A binder for the Streptomyces translation elongation factor EFTu/EF1A C-terminal domain-containing protein faces a chemically mixed site. Nonpolar side chains lie among arginines and threonines, across strands and loops, so covering them means accommodating charged and hydrogen-bonding groups as well.

Target sequence: MNVGLLLHGAEAGEAERGQVLAAPGSIAAHAVFAADIALLSEDEGAAEVRTGGSLAFYVRAAAVRGVVTLPHGMDVLRPLHTATVTVALERPVALEESQAFAFRHQGRAAGSGTVTRLLRQFPGVSR

Starting minibinder, 88 residues: NPPEVIEINVIGNPLDGSENEEERKYRVTIILFFDDGDIFYKTVEVKSKKELKELIEELIERFPNVEIIKIIDLEAGRIVLQIRLRPQ

This is the structural model for those sequences.
């Protein structure tokens, strides 16, 4: 019996993955997104980045810290390399798809990236 | 059938260290990776390792197609738990 977490909401026809629509013509705030990032060279001061690494993200006029997660099977992202990552920001910031950003690591400029996918929250948890 | 847990990795200083002491609020971001490539998240506050465990179990039962769950402790700025599942 597939009586998962949906038991409370199964009768309501709750979608397994909720969708949130932004107001027309506005840029919504997001805290979690997928992005392609590239590290600068070691000569430029970049250090390797690991999953769970804390980076300072610079997006438009906002500066916010976030945690990066590397793809499954990748232990480390080295200088001059690129990866598609998931970023979880300390707080939401205004973002749009294809949004460019820079980031610092360990107090130094470390690289840049582009938002590839704005992620949505799932509904129906008791919080 | 709910997804089967294949692997659990505790990466950071685990929340389990405070079980018998004082309760601490943890702001965590939970990211769900689905077998079709969809990714969803939720940021919540939990008061204990037990509450976090109960929430994870609730999510696994609710979302039978989840493949990976990552839990990020926003205060510590790091991943604390990663769970790999076999979807049904």
């Amino acid at each position: 019996m597939n009586v998962g977490l949906l038991l409370h909401g199964a009768e309501a026809g709750e979608a397994e993955r909720g969708q949130v629509l932004a107001a027309p013509g506005s840029i919504a705030a997001h805290a979690v997104f997928a992005a392609d990032i590239a590290l600068l060279s070691e000569d430029e001061g970049a250090a390797e980045v690991r999953t769970g690494g804390s980076l300072a993200f610079y997006v438009r006029a906002a500066a916010v810290r976030g945690v990066v997660t590397l793809p499954h099977g990748m232990d480390v992202l080295r200088p001059l390399h690129t990866a598609t990552v998931t970023v979880a920001l300390e707080r939401p910031v205004a973002l749009e798809e294809s949004q460019a950003f820079a980031f610092r690591h360990q107090g130094r400029a470390a690289g840049s990236g582009t938002v590839t996918r704005l992620l949505r929250q799932f509904p129906g948890v008791s919080r | 059938n709910p997804p089967e847990v294949i692997e659990i990795n505790v990466i950071g200083n685990p929340l389990d260290g405070s079980e018998n002491e004082e309760e601490r609020k943890y702001r965590v971001t939970i990211i769900l990776f689905f077998d079709d490539g969809d990714i969803f998240y939720k940021t919540v506050e939990v008061k204990s390792k037990k509450e976090l465990k109960e929430l994870i179990e609730e999510l696994i039962e609710r979302f039978p197609n989840v493949e990976i769950i990552k839990i990020i402790d926003l205060e510590a700025g790091r991943i604390v738990l990663q769970i790999r599942l076999r979807p049904q």

All structures here are predicted, and every binding outcome is inferred from them rather than measured. Each design is compared with its parent, the best design up to that point. Residues belong to the binder unless marked as the target's.

## Design 1

Replacing phenylalanine 40 with glutamate, glutamate 61 with lysine and phenylalanine 63 with tyrosine worsens predicted affinity. Both parent phenylalanines touch target Phe122, and Phe40 also meets target Arg17 and Arg120, while Glu61 has no steady partner. The design cannot be placed reliably. Charge beside the target's aromatic ring may be costly, but no replacement is isolated.

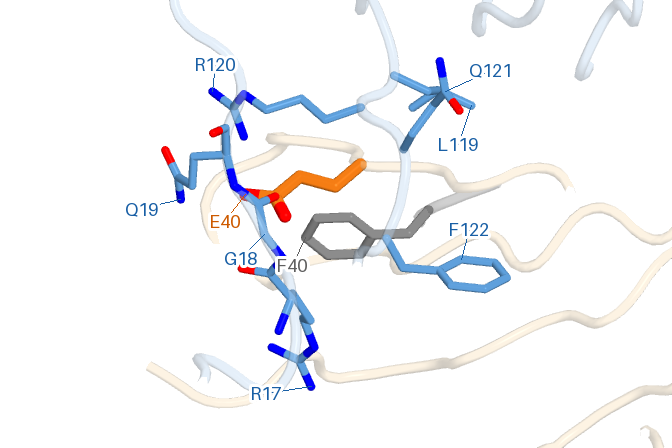
Phenylalanine 40 (old side chain, gray) to glutamate (new, orange), overlaid on the parent's pose near target Arg17, Arg120 and Phe122 (blue). In every panel, a dashed line is a polar contact in that particular model; the discussion ignores those that don't recur across predictions.

## Design 2

According to the model, changing isoleucine 39 to phenylalanine, glutamate 58 to tryptophan and arginine 84 to leucine likely diminishes binding. Ile39 rests on target Leu119, whereas the other two only graze the target. The new binding geometry is uncertain.

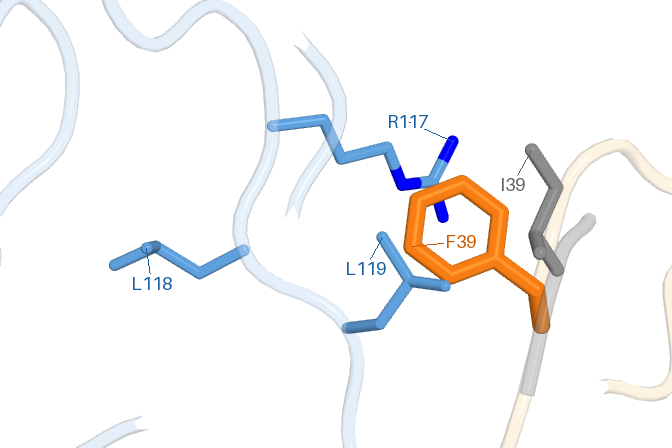
Isoleucine 39 to phenylalanine, with target Arg117, Leu118 and Leu119.

## Design 3

The predicted effect of lysine 42 to glycine with arginine 62 to lysine is detrimental. Lys42 lies against target Phe122 and Val125, and Arg62 hydrogen-bonds to the backbone of target Pro123 and Gly124. No dependable complex emerges; losing either the lysine's packing or the arginine's guanidinium group could be responsible.

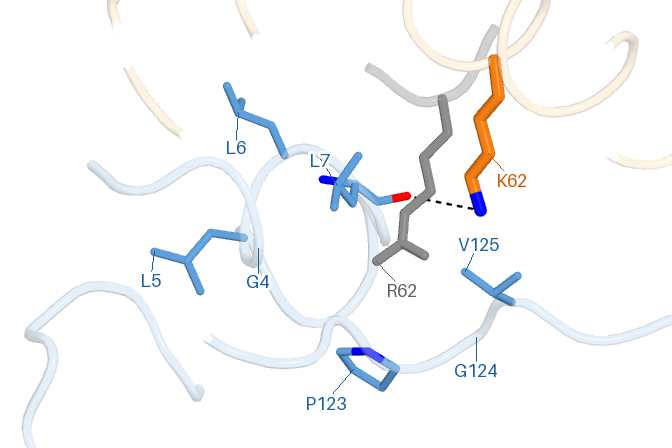
Arginine 62 to lysine, with target Pro123, Gly124 and Val125.

## Design 4

In this binder, glutamate 45 to aspartate with valine 46 to tyrosine reduces predicted binding. The Glu45 backbone hydrogen-bonds to target Arg127, which Val46 only brushes. Aspartate has the same backbone and the new placement is doubtful, so the contacts leave the loss unexplained.

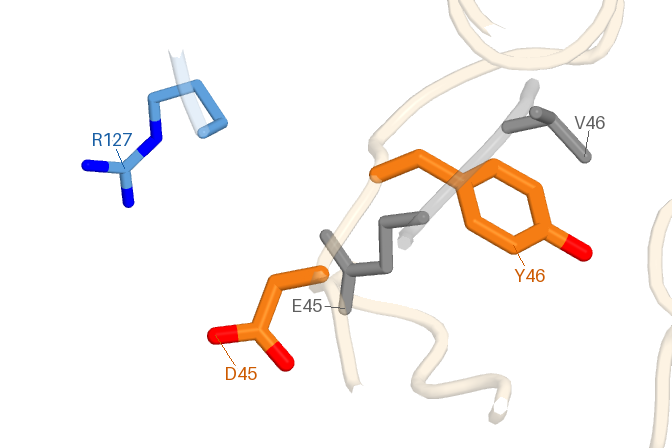
Glutamate 45 to aspartate and valine 46 to tyrosine, with target Arg127.

## Design 5

Together, phenylalanine 34 to methionine, isoleucine 39 to lysine and lysine 70 to aspartate are unfavorable for modelled binding. The parent residues contact target Arg17, Leu119 and Thr69, respectively, and Lys70 also bonds to the backbone of target Leu70. With several patches altered and no trustworthy complex, the cause remains open.

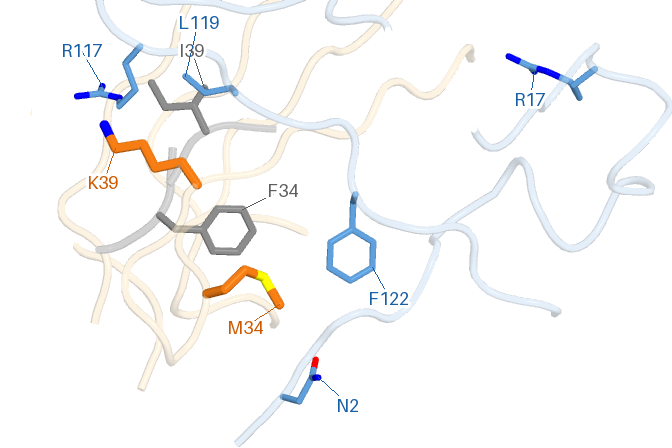
Isoleucine 39 to lysine and phenylalanine 34 to methionine, with target Arg17, Arg117 and Leu119.

## Design 6

With phenylalanine 63 to arginine and lysine 70 to methionine, computed affinity worsens. The new contacts are uncertain, but arginine removes an aromatic partner of target Phe122, and methionine cannot donate lysine's hydrogen bond to the target Leu70 backbone. Either might matter.

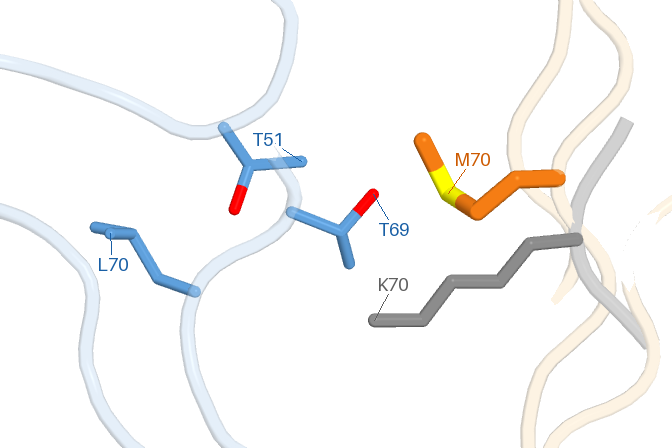
Lysine 70 to methionine, with target Thr51, Thr69 and Leu70.

## Design 7

The model indicates that phenylalanine 34 to glutamine, glutamate 57 to isoleucine and arginine 78 to leucine together likely diminish binding. Phe34 lies against target Arg17, Arg78 skims target Gly52 and Val67, and Glu57 makes no lasting contact. Loss of the ring is a plausible cause, although the design settles into no clear orientation.

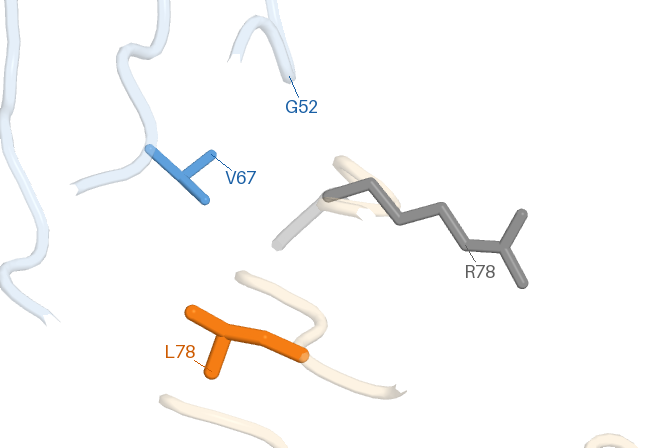
Arginine 78 to leucine, overlaid on the parent's pose near target Gly52 and Val67.

## Design 8

The effect of isoleucine 39 to phenylalanine alone is predicted to be detrimental. As in design 2, the complex becomes uncertain. Compact, β-branched isoleucine favors strands and probably fits against target Leu119 better than a large ring does. The starting design remains the parent.

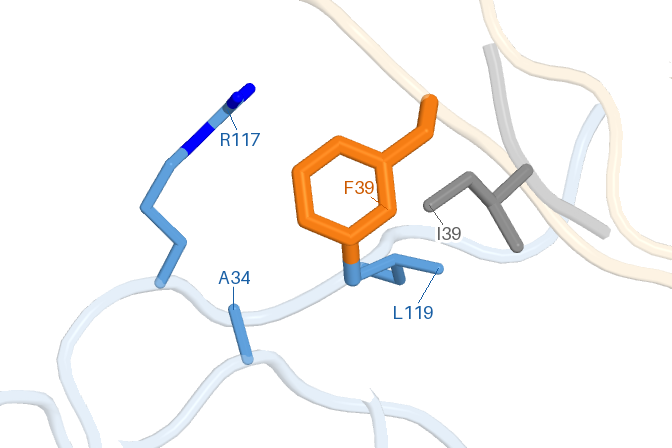
Isoleucine 39 to phenylalanine, with target Ala34, Arg117 and Leu119.

## Design 9

In this binder, lysine 42 to asparagine boosts predicted binding. Asn42 gives up target Val125 but stays against target Phe122 and adds a hydrogen bond to its backbone. A short amide appears to suit this backbone better than a long, flexible cation. This design becomes the parent.

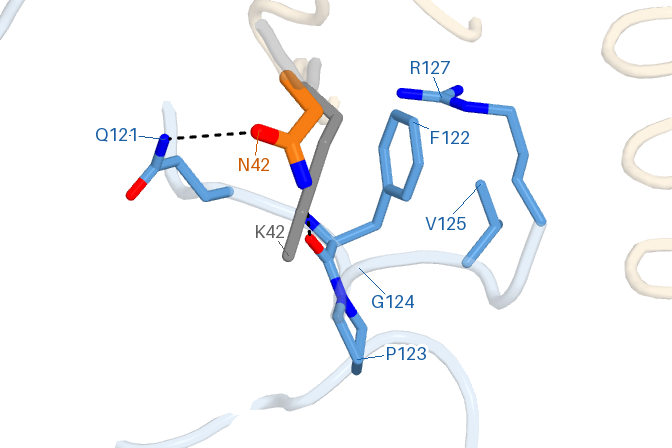
Lysine 42 to asparagine, with target Gln121, Phe122 and Val125.

## Design 10

Isoleucine 11 to tyrosine with lysine 70 to valine is roughly neutral for modelled binding. Position 11 loses its contact with target Thr51, and position 70 now scarcely reaches target Thr69, suggesting that these contacts contribute little. Neither replacement is kept.

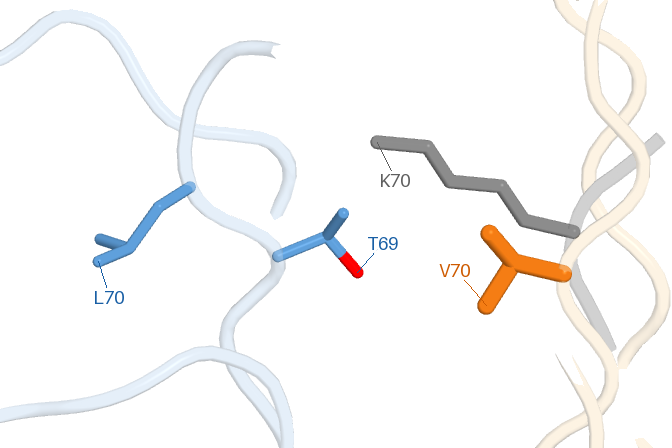
Lysine 70 to valine, with target Thr69 and Leu70.

## Design 11

With valine 5 to isoleucine, tyrosine 41 to tryptophan and isoleucine 68 to arginine, predicted affinity is approximately maintained. Trp41 newly reaches target His30 and Ala31 and hydrogen-bonds to the target Leu119 backbone. Arg68 bonds to target His72, while position 5 stays uninvolved. Lost contacts, Phe40 with target Gln121 and Arg84 with target His72, may offset these gains. The parent stands.

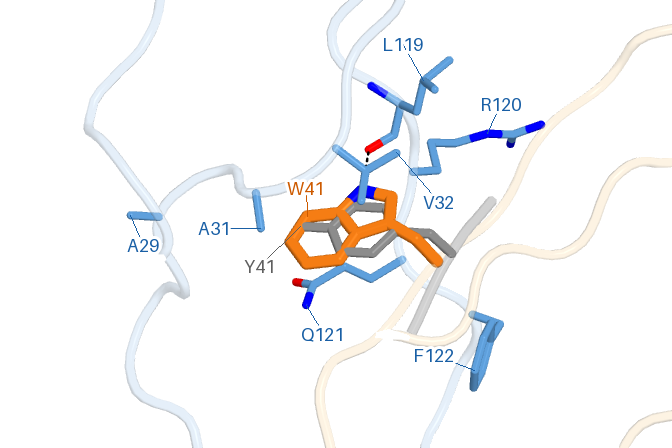
Tyrosine 41 to tryptophan, with target Ala31, Val32 and Leu119.

## Design 12

By the model's account, tyrosine 41 to lysine likely diminishes binding greatly. Tyr41 covers target Val32, Leu119, Arg120 and Gln121 while pairing, backbone to backbone, with target Arg120 and Phe122. The lysine design has no reliable placement, plausibly because a thin, positive side chain cannot stand in for a ring on this partly nonpolar, arginine-flanked patch.

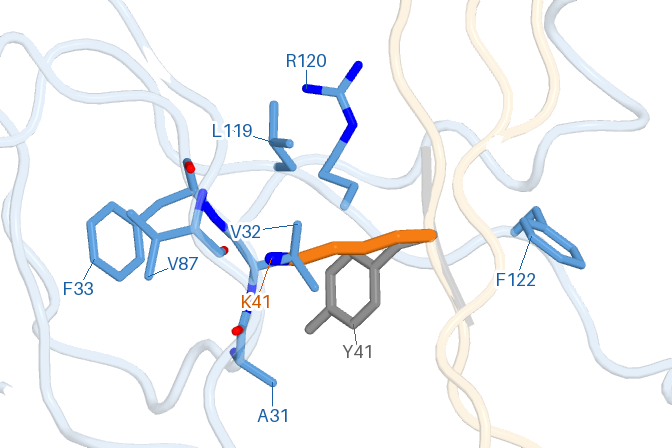
Tyrosine 41 to lysine, overlaid on the parent's pose near target Val32, Leu119 and Arg120.

## Design 13

The combined effect of phenylalanine 40 to leucine, tyrosine 41 to tryptophan and isoleucine 72 to valine on predicted binding is favorable. Trp41 keeps the backbone pairing, gains target Ala31 and hydrogen-bonds to the target Leu119 backbone. Leu40 retains target Arg17, Arg120 and Phe122 but releases Gln121, and Val72 retains target Val67 but releases Thr69. Elsewhere, Asp38 gains a salt bridge with target Arg120, and Ile31 loosens from target Val32. The contributions cannot be separated here, and all three replacements carry forward.

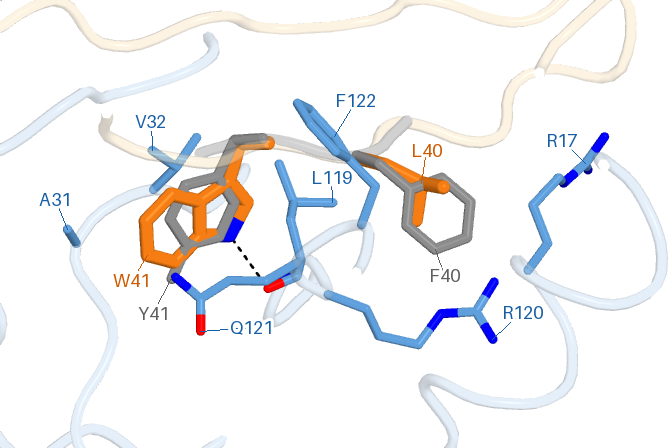
Tyrosine 41 to tryptophan and phenylalanine 40 to leucine, with target Arg17, Ala31, Leu119 and Phe122.

## Design 14

In this binder, isoleucine 31 to leucine with isoleucine 68 to arginine greatly boosts predicted binding. Leu31 settles against target Thr86, which isoleucine only grazes, and the long Arg68 reaches target His72, where Ile68 has no steady partner. Arg62 gains packing with target Pro123, while it and Phe63 leave target Glu16. Arg68 also appears in design 11 without a net gain, so any benefit may depend on context. Both replacements enter the parent.

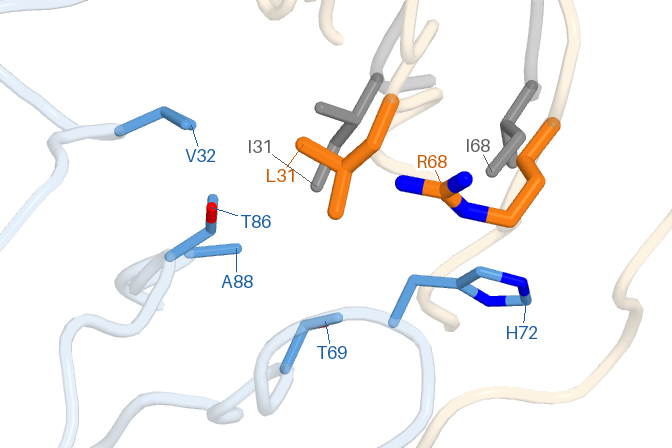
Isoleucine 31 to leucine and isoleucine 68 to arginine, with target His72 and Thr86.

## Design 15

Tryptophan 41 to tyrosine is strongly unfavorable for computed binding. Backbone pairing survives, but the contact with target Ala31 and the hydrogen bond to target Leu119 vanish. Renewed packing with target Arg120 and a bond from Arg68 to target His72 do not compensate. This reversal isolates tryptophan's value in this parent, probably owed to its broader ring and indole NH.

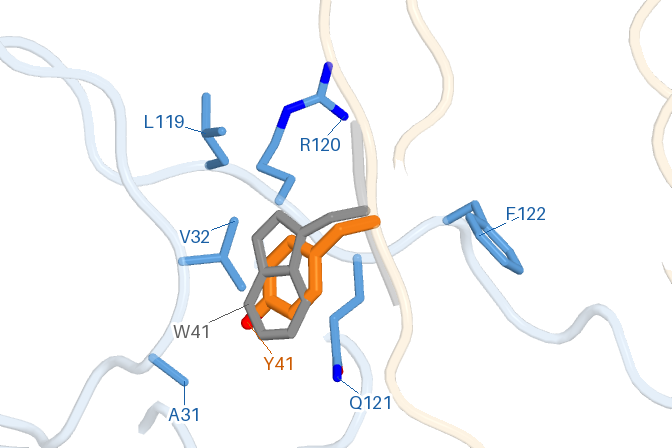
Tryptophan 41 to tyrosine, with target Ala31, Val32, Leu119 and Arg120.

## Design 16

With isoleucine 30 to tryptophan, predicted affinity worsens sharply. Ile30 is among the nonpolar residues surrounding target Phe122. The design yields no credible complex, perhaps because the bulky indole crowds that pocket or the binder's own core.

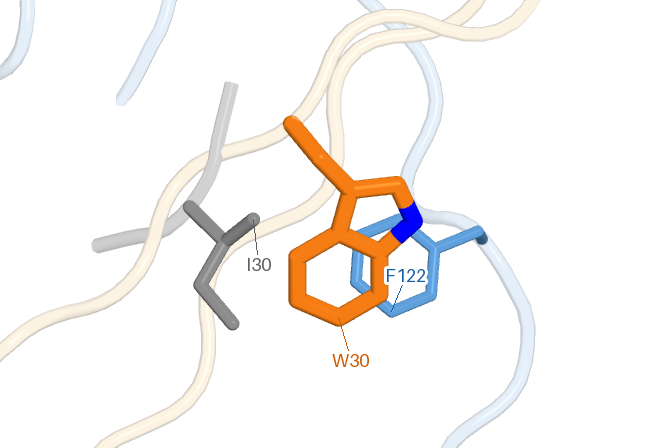
Isoleucine 30 to tryptophan, overlaid on the parent's pose near target Phe122.

## Design 17

From what the model says, leucine 55 to glutamine likely has little effect on binding. The polar glutamine loses leucine's contact with target Val125, which therefore seems dispensable. The replacement is not kept.

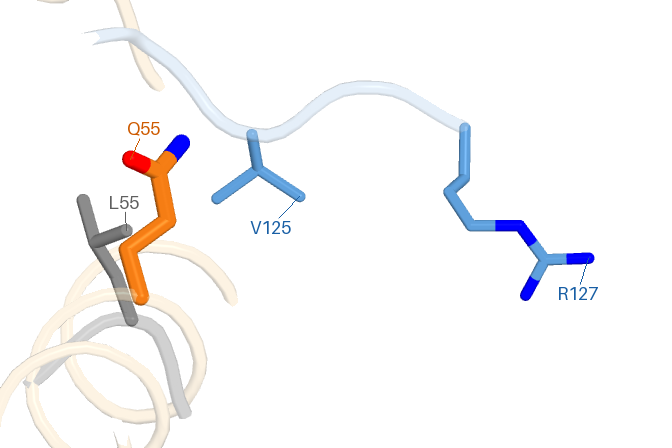
Leucine 55 to glutamine, with target Val125 and Arg127.

## What the target favors

Design 14 is the best overall, with far better predicted binding than the start and a confidently modelled interface. It carries Leu31, Leu40, Trp41, Asn42, Arg68 and Val72.

Final sequence: NPPEVIEINVIGNPLDGSENEEERKYRVTILLFFDDGDILWNTVEVKSKKELKELIEELIERFPNVERIKIVDLEAGRIVLQIRLRPQ

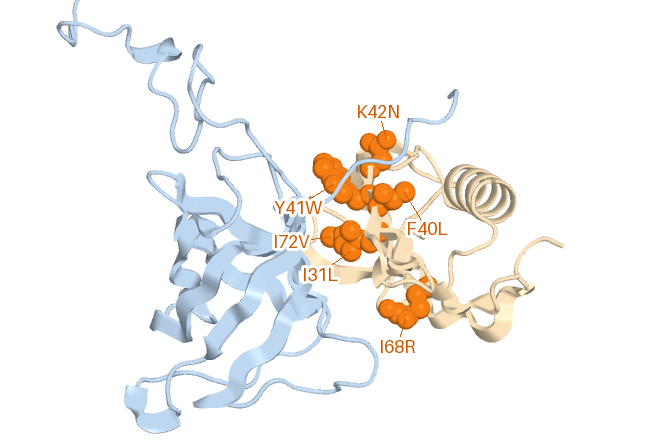
The final complex, with the target pale blue, the binder pale orange and side chains that differ from the start as orange spheres.

The predictions favor a binder strand that pairs with the backbone of target Arg120 and Phe122. Along it, they favor a compact aliphatic residue at 39, tryptophan at 41 and a short amide at 42, with Asp38 bridging to target Arg117 and Arg120. Nonpolar residues at 30, 32, 40, 59 and 63 surround target Phe122. Leu31 and Arg68, supported as a pair, extend the interface to target Thr86 and His72, while the contacts at 11, 55 and 70 appear more forgiving. The predictions argue against phenylalanine at 39, tryptophan at 30, and either lysine or a return to tyrosine at 41.